# Editing a helical minibinder against a polyketide cyclase family protein

The starting design is a 73-residue minibinder that lays two helices against its target, an Actinomycetes protein of the polyketide cyclase / dehydrase and lipid transport family. Every structure and binding effect described here comes from computation, not experiment.

Target sequence: MSPDATGQIEVSAAPAKVYALVSDPGALAGAATEYCGHRWLGGATGPAVGAKFRGSNRRGVRRWSTTVVITAADAGRRFAFDVKLGPIPVSRWEYVIEPAGDGCVVTESMWDQRPGWFTPLTVVATGVKDRSVTNRVNIGETLARLKSAVE

Starting binder: MTEEARDDFRDYLFIMRLMLEVVRTRDPDAKELWRQVDRLMRRRKGILRAHASPEEVEEYKRLRREIKRRLRQ

Co-folded model of the target and the binder:
Amino acid sequence: MSPDATGQIEVSAAPAKVYALVSDPGALAGAATEYCGHRWLGGATGPAVGAKFRGSNRRGVRRWSTTVVITAADAGRRFAFDVKLGPIPVSRWEYVIEPAGDGCVVTESMWDQRPGWFTPLTVVATGVKDRSVTNRVNIGETLARLKSAVE
Amino acid sequence: MTEEARDDFRDYLFIMRLMLEVVRTRDPDAKELWRQVDRLMRRRKGILRAHASPEEVEEYKRLRREIKRRLRQ
Repeated sequence: MSPDATGQIEVSAAPAKVYALVSDPGALAGAATEYCGHRWLGGATGPAVGAKFRGSNRRGVRRWSTTVVITAADAGRRFAFDVKLGPIPVSRWEYVIEPAGDGCVVTESMWDQRPGWFTPLTVVATGVKDRSVTNRVNIGETLARLKSAVE
Repeated sequence: MTEEARDDFRDYLFIMRLMLEVVRTRDPDAKELWRQVDRLMRRRKGILRAHASPEEVEEYKRLRREIKRRLRQ
């Protein structure tokens, strides 16, 4: 299934260094545009499949929180997670890291999981009418900041 | 667990607040959206009572009344 938004960047750093950033919610918050904070849940202390954290997000004056469930934590290769609001699936995110020369290529992708009826509520929550366009821009910004942070 | 149930309840209240904003903008799909939201909330009635403060229960009741009132206009 094709992602609803995706972006890719070449990074002059080891795959493990990139993975350490994307798989650490605290570090990732420094590179992300909307995502800005976290709290681990259920006694989790780090990235592992099934671990959950409560994510804090902002856009302008708007604030919202979601629950993040980690679905892949393949060190140096892949980090993925699902985002939900209460019982409602919102999105799936994936970072794929592939060695290339002395560095790597990092691909960030997202899939919209929202039921169709839920979309108007998310527009009110975030102020974003076209999530695909905004996500593509945010992915580009996140990848650029990630590159700057690890190089 | 109880922490997650509390987060779920607060997410439901957040959804209710968003729903009120939708009805305030007179979105033509607001009635159908309310049916979906209200159905979701009804499934969680027990959780609302078990993990909610009196203030949160009152907020839920107030939001529900206001949403329904506005949809009848």

The binder's first helix begins with acidic residues: E3 and D7 pair with target R39, E4 with target K52, and D11 with target R54. Further along, binder F14, I15, L18 and M19 cover a hydrophobic patch that includes target W64, L85, L121, V124 and A125. From the second helix, L33 and Q36 meet target W117, while L40 rests on target P87 and I88.

Each round edits the baseline, the best design so far, and is judged against it. Edited positions always belong to the binder.

## Round 1: E to T at position 4, D to E at position 11

Binder E4 pairs with target K52. Binder D11 forms a salt bridge with target R54, lies against L85 and G86, and hydrogen-bonds to the G86 backbone. The edits are predicted to destabilize the complex severely. No reliable pose emerges, so the new contacts are unknown. Threonine gives up a charge and glutamate adds length, and either could be responsible.

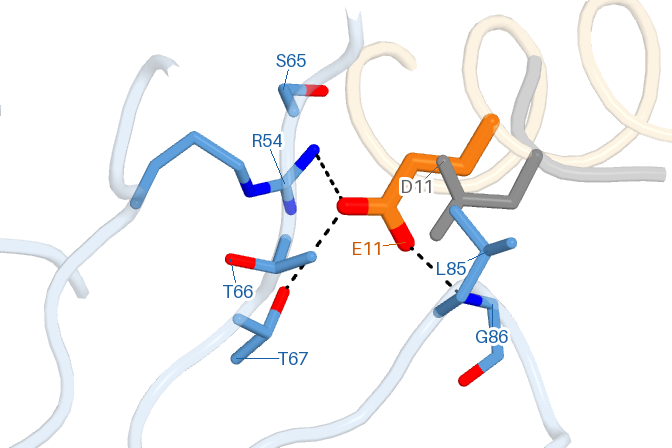
D to E at position 11 near target R54, L85 and G86, with the old side chain gray, the new one orange and target residues blue. Dashes in these pictures mark polar contacts in a single prediction; a bond that most other predictions lack is treated as absent in the text.

## Round 2: F to W at position 14, D to Y at position 27

Binder F14 sits against target W64, L85 and A125, while D27, in a loop, has no lasting partner. This variant is a poorer predicted binder. W14 keeps the same neighbours and Y27 reaches target P120, so the contacts alone do not explain the decline.

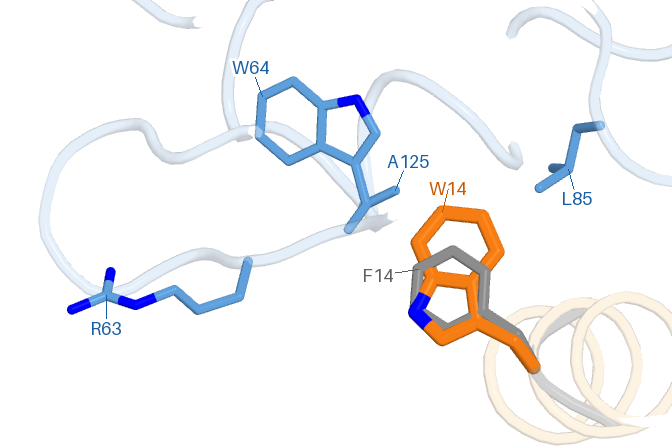
F to W at position 14, beside target W64, L85 and A125.

## Round 3: L to A at position 33, Q to K at position 36

Binder L33 touches target W117 and L121, and Q36 also leans on W117. The pair is predicted to be advantageous and becomes the baseline.

K36 stays on W117, while A33 only grazes its partners. Binder V22 now meets target P120 and L121, and D27 reaches P120, although L40 leaves I88. Less bulk at 33 may let the neighbouring residues settle against the target's helix.

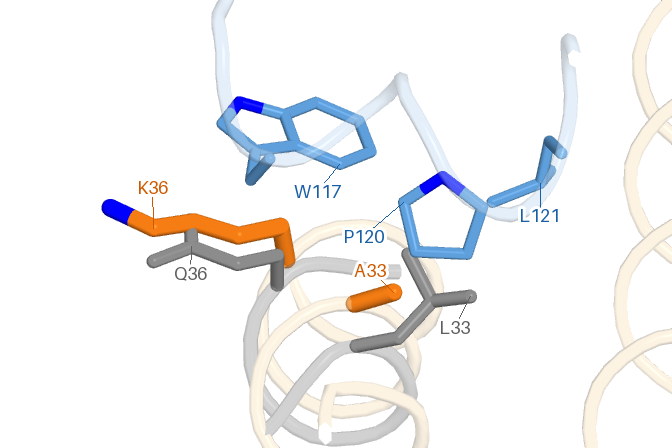
L to A at position 33 and Q to K at position 36, with target W117, P120 and L121.

## Round 4: F to L at position 14, E to R at position 21

In the new baseline, binder F14 contacts target R62, W64 and L85, and E21 pairs with R62 while touching V124. A weaker binder is expected from these edits. L14 retains only L85. R21 stays on V124 and hydrogen-bonds to its backbone, but brings positive charge close to R62. Lost aromatic contact and repulsion are both plausible costs.

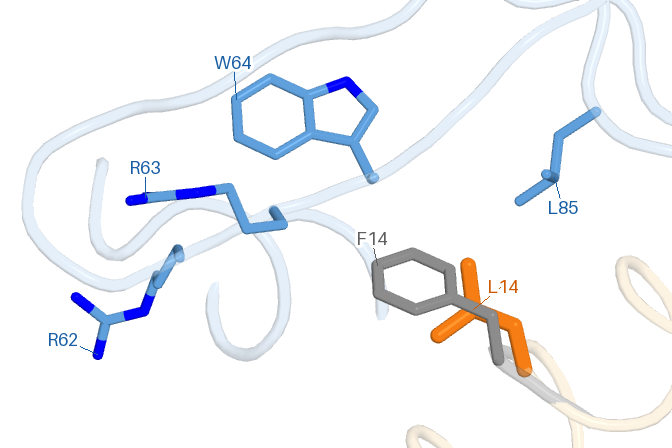
F to L at position 14, near target R62, W64 and L85.

## Round 5: E to R at position 32, K to Q at position 36

Binder E32 brushes target W117, and K36 lies against it. The edits are predicted to be tolerated, with no clear gain, so the baseline stays. R32 finds no steady partner, and Q36 keeps the W117 contact. That contact may need only a long side chain, with or without a positive tip.

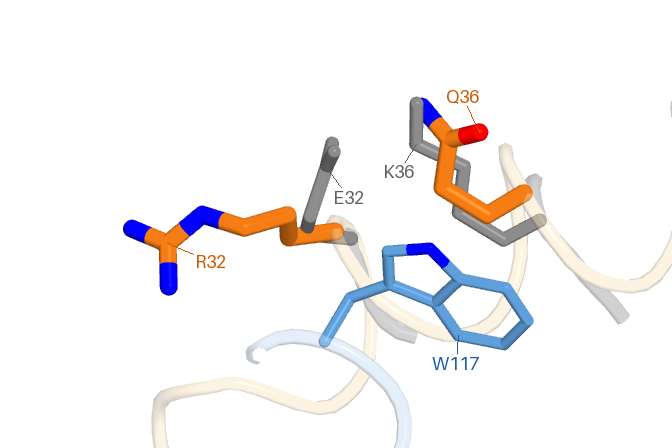
E to R at position 32 and K to Q at position 36, with target W117.

## Round 6: A to L at position 33, M to D at position 41

Binder A33 lightly touches target W117 and L121, and M41 makes no consistent target contact. This design is predicted to bind more weakly. L33 presses on W117 and L121 again, but binder V22 and D27 lose target P120, consistent with leucine acting as a spacer. D41 has no steady partner either, though it could affect the binder's own helix.

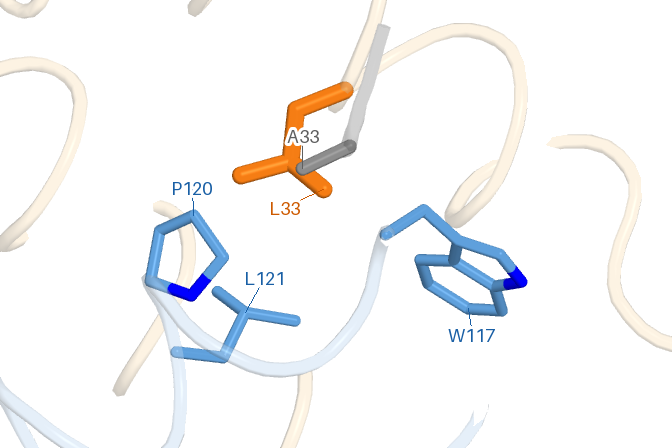
A to L at position 33, facing target W117, P120 and L121.

## Round 7: D to Y at position 11, K to E at position 36

Binder D11 links target R54 and the G86 backbone, while K36 rests on target W117. The result is a far poorer predicted binder. E36 still touches W117. Y11 spreads over target R54, S65, T66, L85 and G86, with backbone hydrogen bonds to S65 and T66, but loses the salt bridge and the bond to G86. The ring may be too large here, though the charge reversal at 36 could also contribute.

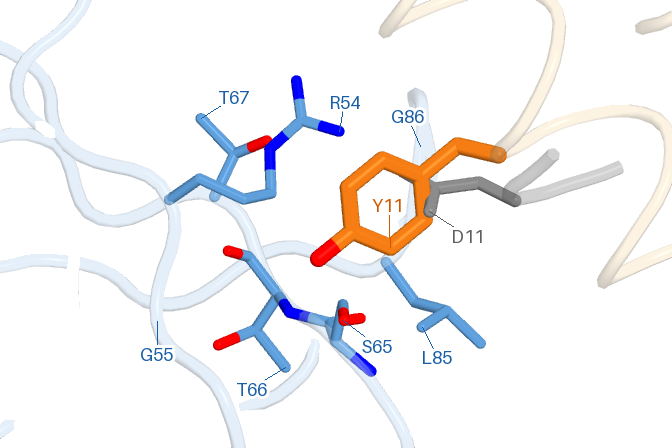
D to Y at position 11, among target R54, S65, T66, L85 and G86.

## Round 8: E to W at position 21, L to A at position 40

Binder E21 pairs with target R62 and touches V124, and L40 lies on target P87 and W117. Together the edits are predicted to be very damaging. W21 keeps V124 but cannot form the salt bridge, and A40 no longer holds any target contact. Losses on both helices probably add up.

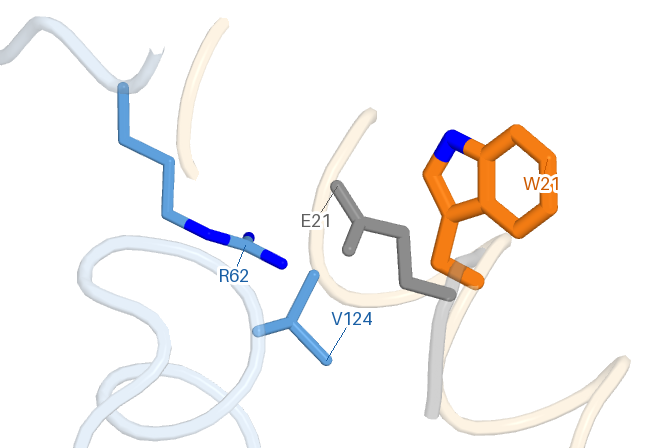
E to W at position 21, beside target R62 and V124.

## Round 9: F to N at position 14, T to F at position 25

Binder F14 nestles against target R62, W64 and L85, whereas T25 just skims target V124. The variant is expected to be a much weaker binder. F25 gains a firmer contact with V124, but N14 has no steady partner. A small polar side chain probably leaves the hydrophobic surface around W64 and L85 uncovered.

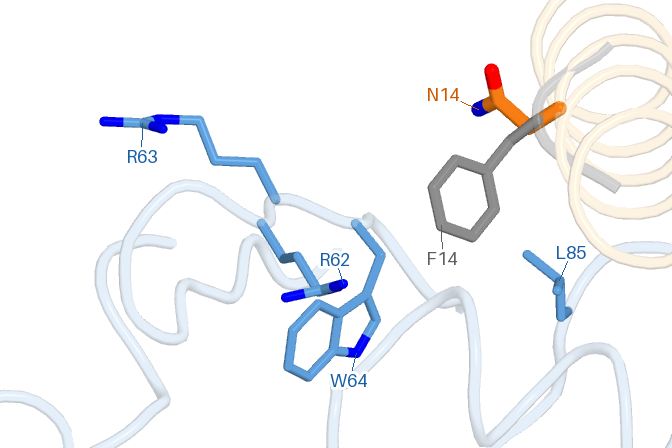
F to N at position 14, near target R62, W64 and L85.

## Round 10: D to W at position 27, A to L at position 33

Binder D27 touches target P120, and A33 sits loosely by target W117 and L121. These substitutions are predicted to destabilize the complex. W27 covers target P120 and V123, and L33 meets W117, P120 and L121, yet binder V37 and L40 come off W117. Both designs that restore L33 fall behind, which suggests crowding, although neither tests it alone.

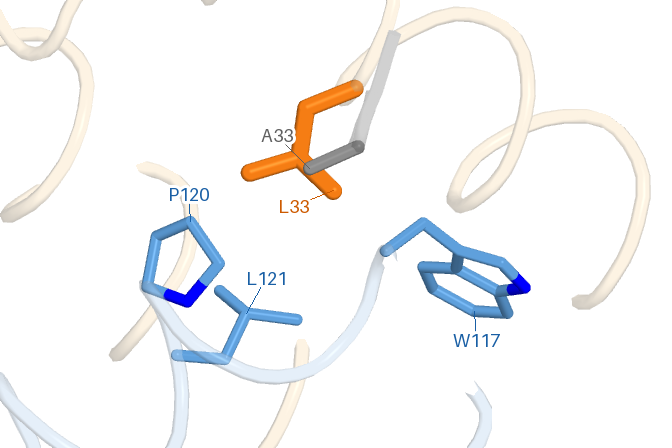
A to L at position 33, with target W117, P120 and L121.

## Round 11: D to S at position 11, Y to M at position 12

Binder D11 holds target R54, L85 and G86, and Y12 rests on target P87. Predicted binding is about unchanged, and the baseline stands. S11 keeps only L85, while M12 stays on P87. Binder I15 gains target F118 and R44 gains P87, which may compensate. The salt bridge at 11 thus appears dispensable, at least with a small polar replacement in this pairing.

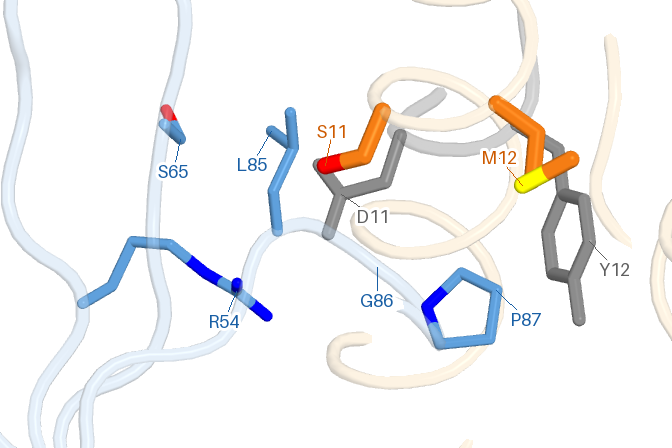
D to S at position 11 and Y to M at position 12, near target R54, L85, G86 and P87.

## Round 12: V to L at position 22, K to R at position 36

Binder V22 faces target P120, L121 and V124, and K36 lies along target W117. The new design is predicted to bind more tightly, and both edits are carried forward.

L22 and R36 keep those same partners. Binder D29 replaces D27 at target P120, and L40 regains I88. Leucine's extra carbon may fill the hydrophobic site more fully, and arginine's flat tip can suit a tryptophan ring.

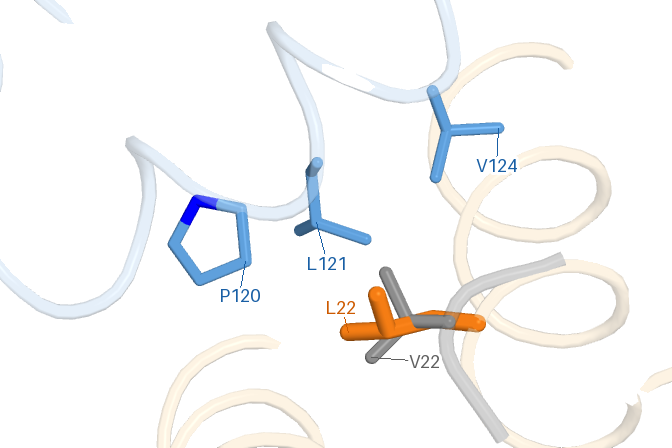
V to L at position 22, against target P120, L121 and V124.

## Round 13: M to L at position 19, R to K at position 36

Binder M19 contacts target L121, and R36 contacts target W117. The swaps are predicted to be tolerated but no better, so neither is kept. L19 and K36 preserve those contacts, and binder V37 picks up W117. Since lysine serves about equally here, the previous gain may owe more to L22.

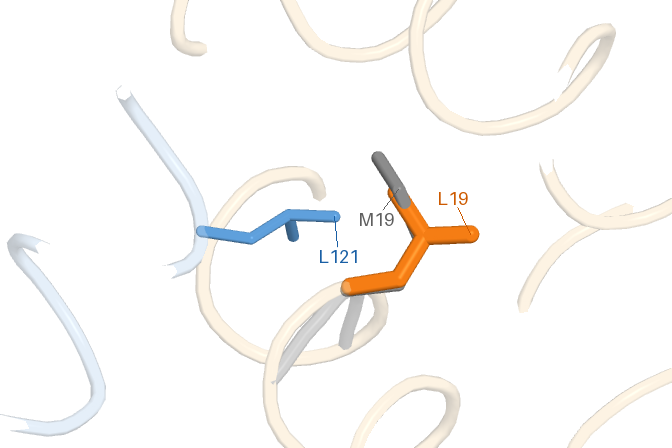
M to L at position 19, beside target L121.

## Round 14: E to D at position 4, L to F at position 22

Binder E4 reaches target K52, while L22 sits among target P120, L121 and V124. The edited design is a poorer predicted binder. The shorter D4 loses K52. F22 keeps its partners, but binder F14, L18 and D29 lose target A125, V124 and P120 respectively, as though the ring nudges the helices away.

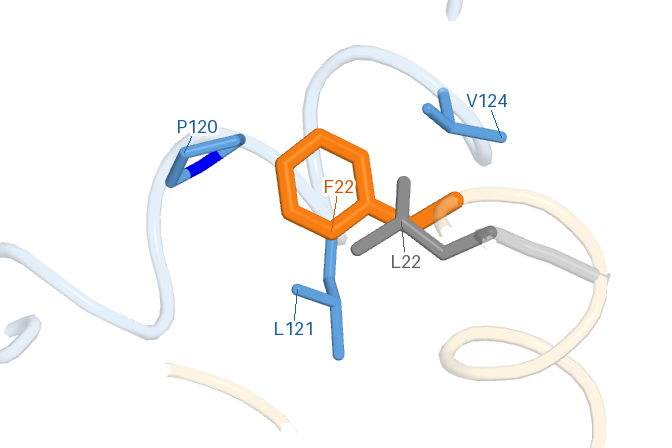
L to F at position 22, with target P120, L121 and V124.

## Round 15: D to G at position 11, L to Y at position 22

Binder D11 engages target R54, L85 and G86, and L22 covers target P120, L121 and V124. Much weaker binding is predicted. G11 scarcely reaches L85 and G86, and glycine tends to loosen a helix. Y22 keeps leucine's partners, but the same neighbouring contacts disappear as with F22, again suggesting too much bulk.

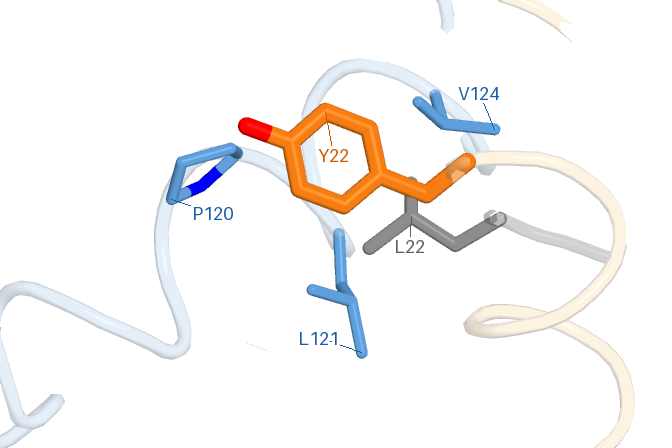
L to Y at position 22, with target P120, L121 and V124.

## Round 16: D to I at position 11, L to W at position 40

Binder D11 makes polar links to target R54 and G86, and L40 lies over target P87 and I88. This combination is predicted to destabilize the complex greatly. I11 touches target L85 and G86 without either polar link, W40 keeps leucine's partners, and binder E3 loses target R39. A branched hydrocarbon may fit poorly beside a charged group and exposed backbone, though W40 may share the cost.

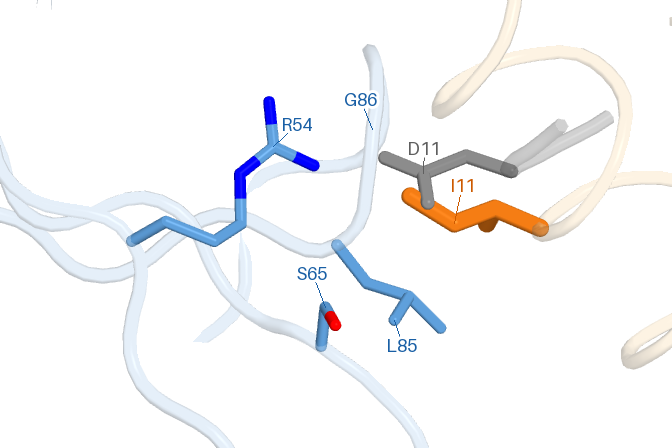
D to I at position 11, near target R54, L85 and G86.

## Round 17: L to V at position 22, R to Q at position 44

Binder L22 meets target P120, L121 and V124, and R44 now leans on target P87. The variant is expected to be a weaker binder. V22 keeps the same partners, but Q44 loses P87, and binder F14 and M19 lose target A125 and L121. This fits a preference for leucine at 22, without separating it from the loss at 44.

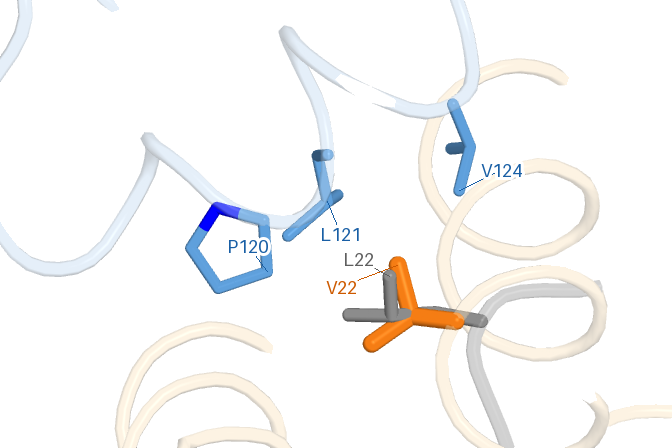
L to V at position 22, facing target P120, L121 and V124.

## Round 18: L to W at position 18, E to L at position 21

Binder L18 rests on target L121, V124 and A125, and E21 touches V124. These edits are predicted to be damaging. L21 stays on V124. W18 leaves L121 and extends to target W64 and L85, while binder F14 loses W64, L85 and A125. The tryptophan appears to displace its own neighbour.

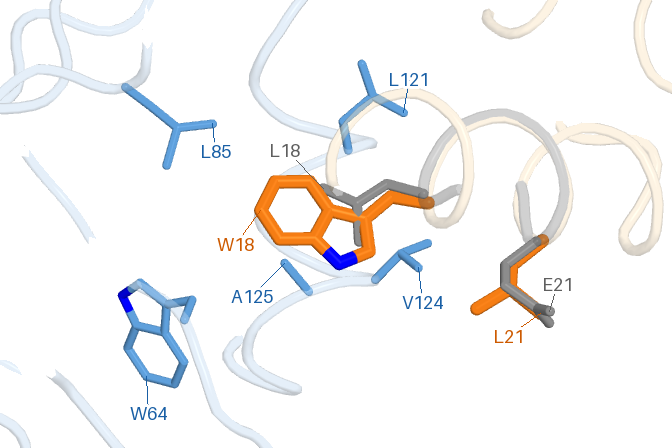
L to W at position 18 and E to L at position 21, with target W64, L85, L121, V124 and A125.

## Round 19: L to Y at position 18, L to Q at position 22

Binder L18 and L22 share target L121 and V124, with L18 also on A125 and L22 on P120. A far poorer predicted binder results. Y18 keeps its partners, but Q22 retains only L121. Both edits bring polar groups onto a hydrophobic surface, where burying them is probably costly.

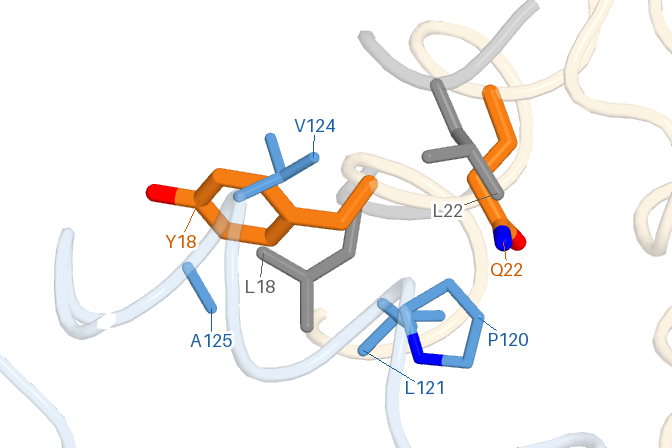
L to Y at position 18 and L to Q at position 22, with target P120, L121, V124 and A125.

## The final design and what the target wants

The best design is the baseline from round 12, a far better predicted binder than the start, with a confidently modelled interface. It carries V to L at position 22, L to A at position 33 and Q to R at position 36.

Final binder: MTEEARDDFRDYLFIMRLMLELVRTRDPDAKEAWRRVDRLMRRRKGILRAHASPEEVEEYKRLRREIKRRLRQ

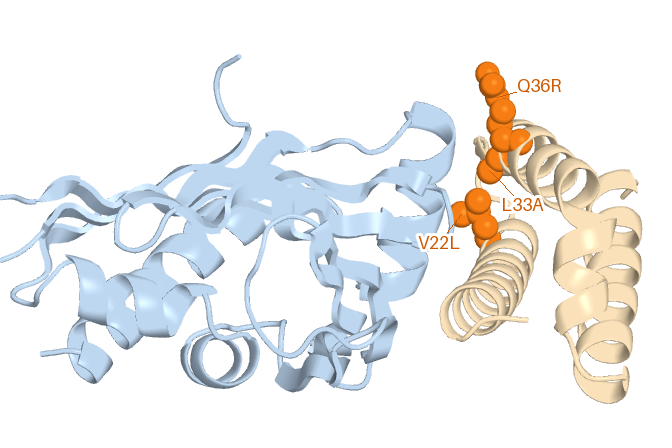
The final complex, with the target pale blue, the binder pale orange and side chains that differ from the start as orange spheres.

Because edits came in pairs, preferences at single positions are inferences. The predictions favor a hydrophobic stripe on the binder's first helix: phenylalanine at 14 against target W64 and L85, and leucines at 18 and 22 along the target's P120 to A125 stretch. Designs with larger rings or polar groups at these positions fare worse, as do those with smaller side chains at 14 or 22.

At binder position 11, beside target R54 and G86, they favor a small polar residue, aspartate or serine, over glycine or anything bulkier. They also favor keeping E4 opposite target K52, and E21 by target V124 and R62, where positive charge is best avoided.

On the binder's second helix, the predictions favor a small residue at 33, a long arginine, lysine or glutamine at 36 against target W117, and leucine at 40 near target P87. Throughout, they favor side chains that leave room for their neighbours over those that simply touch more of the target.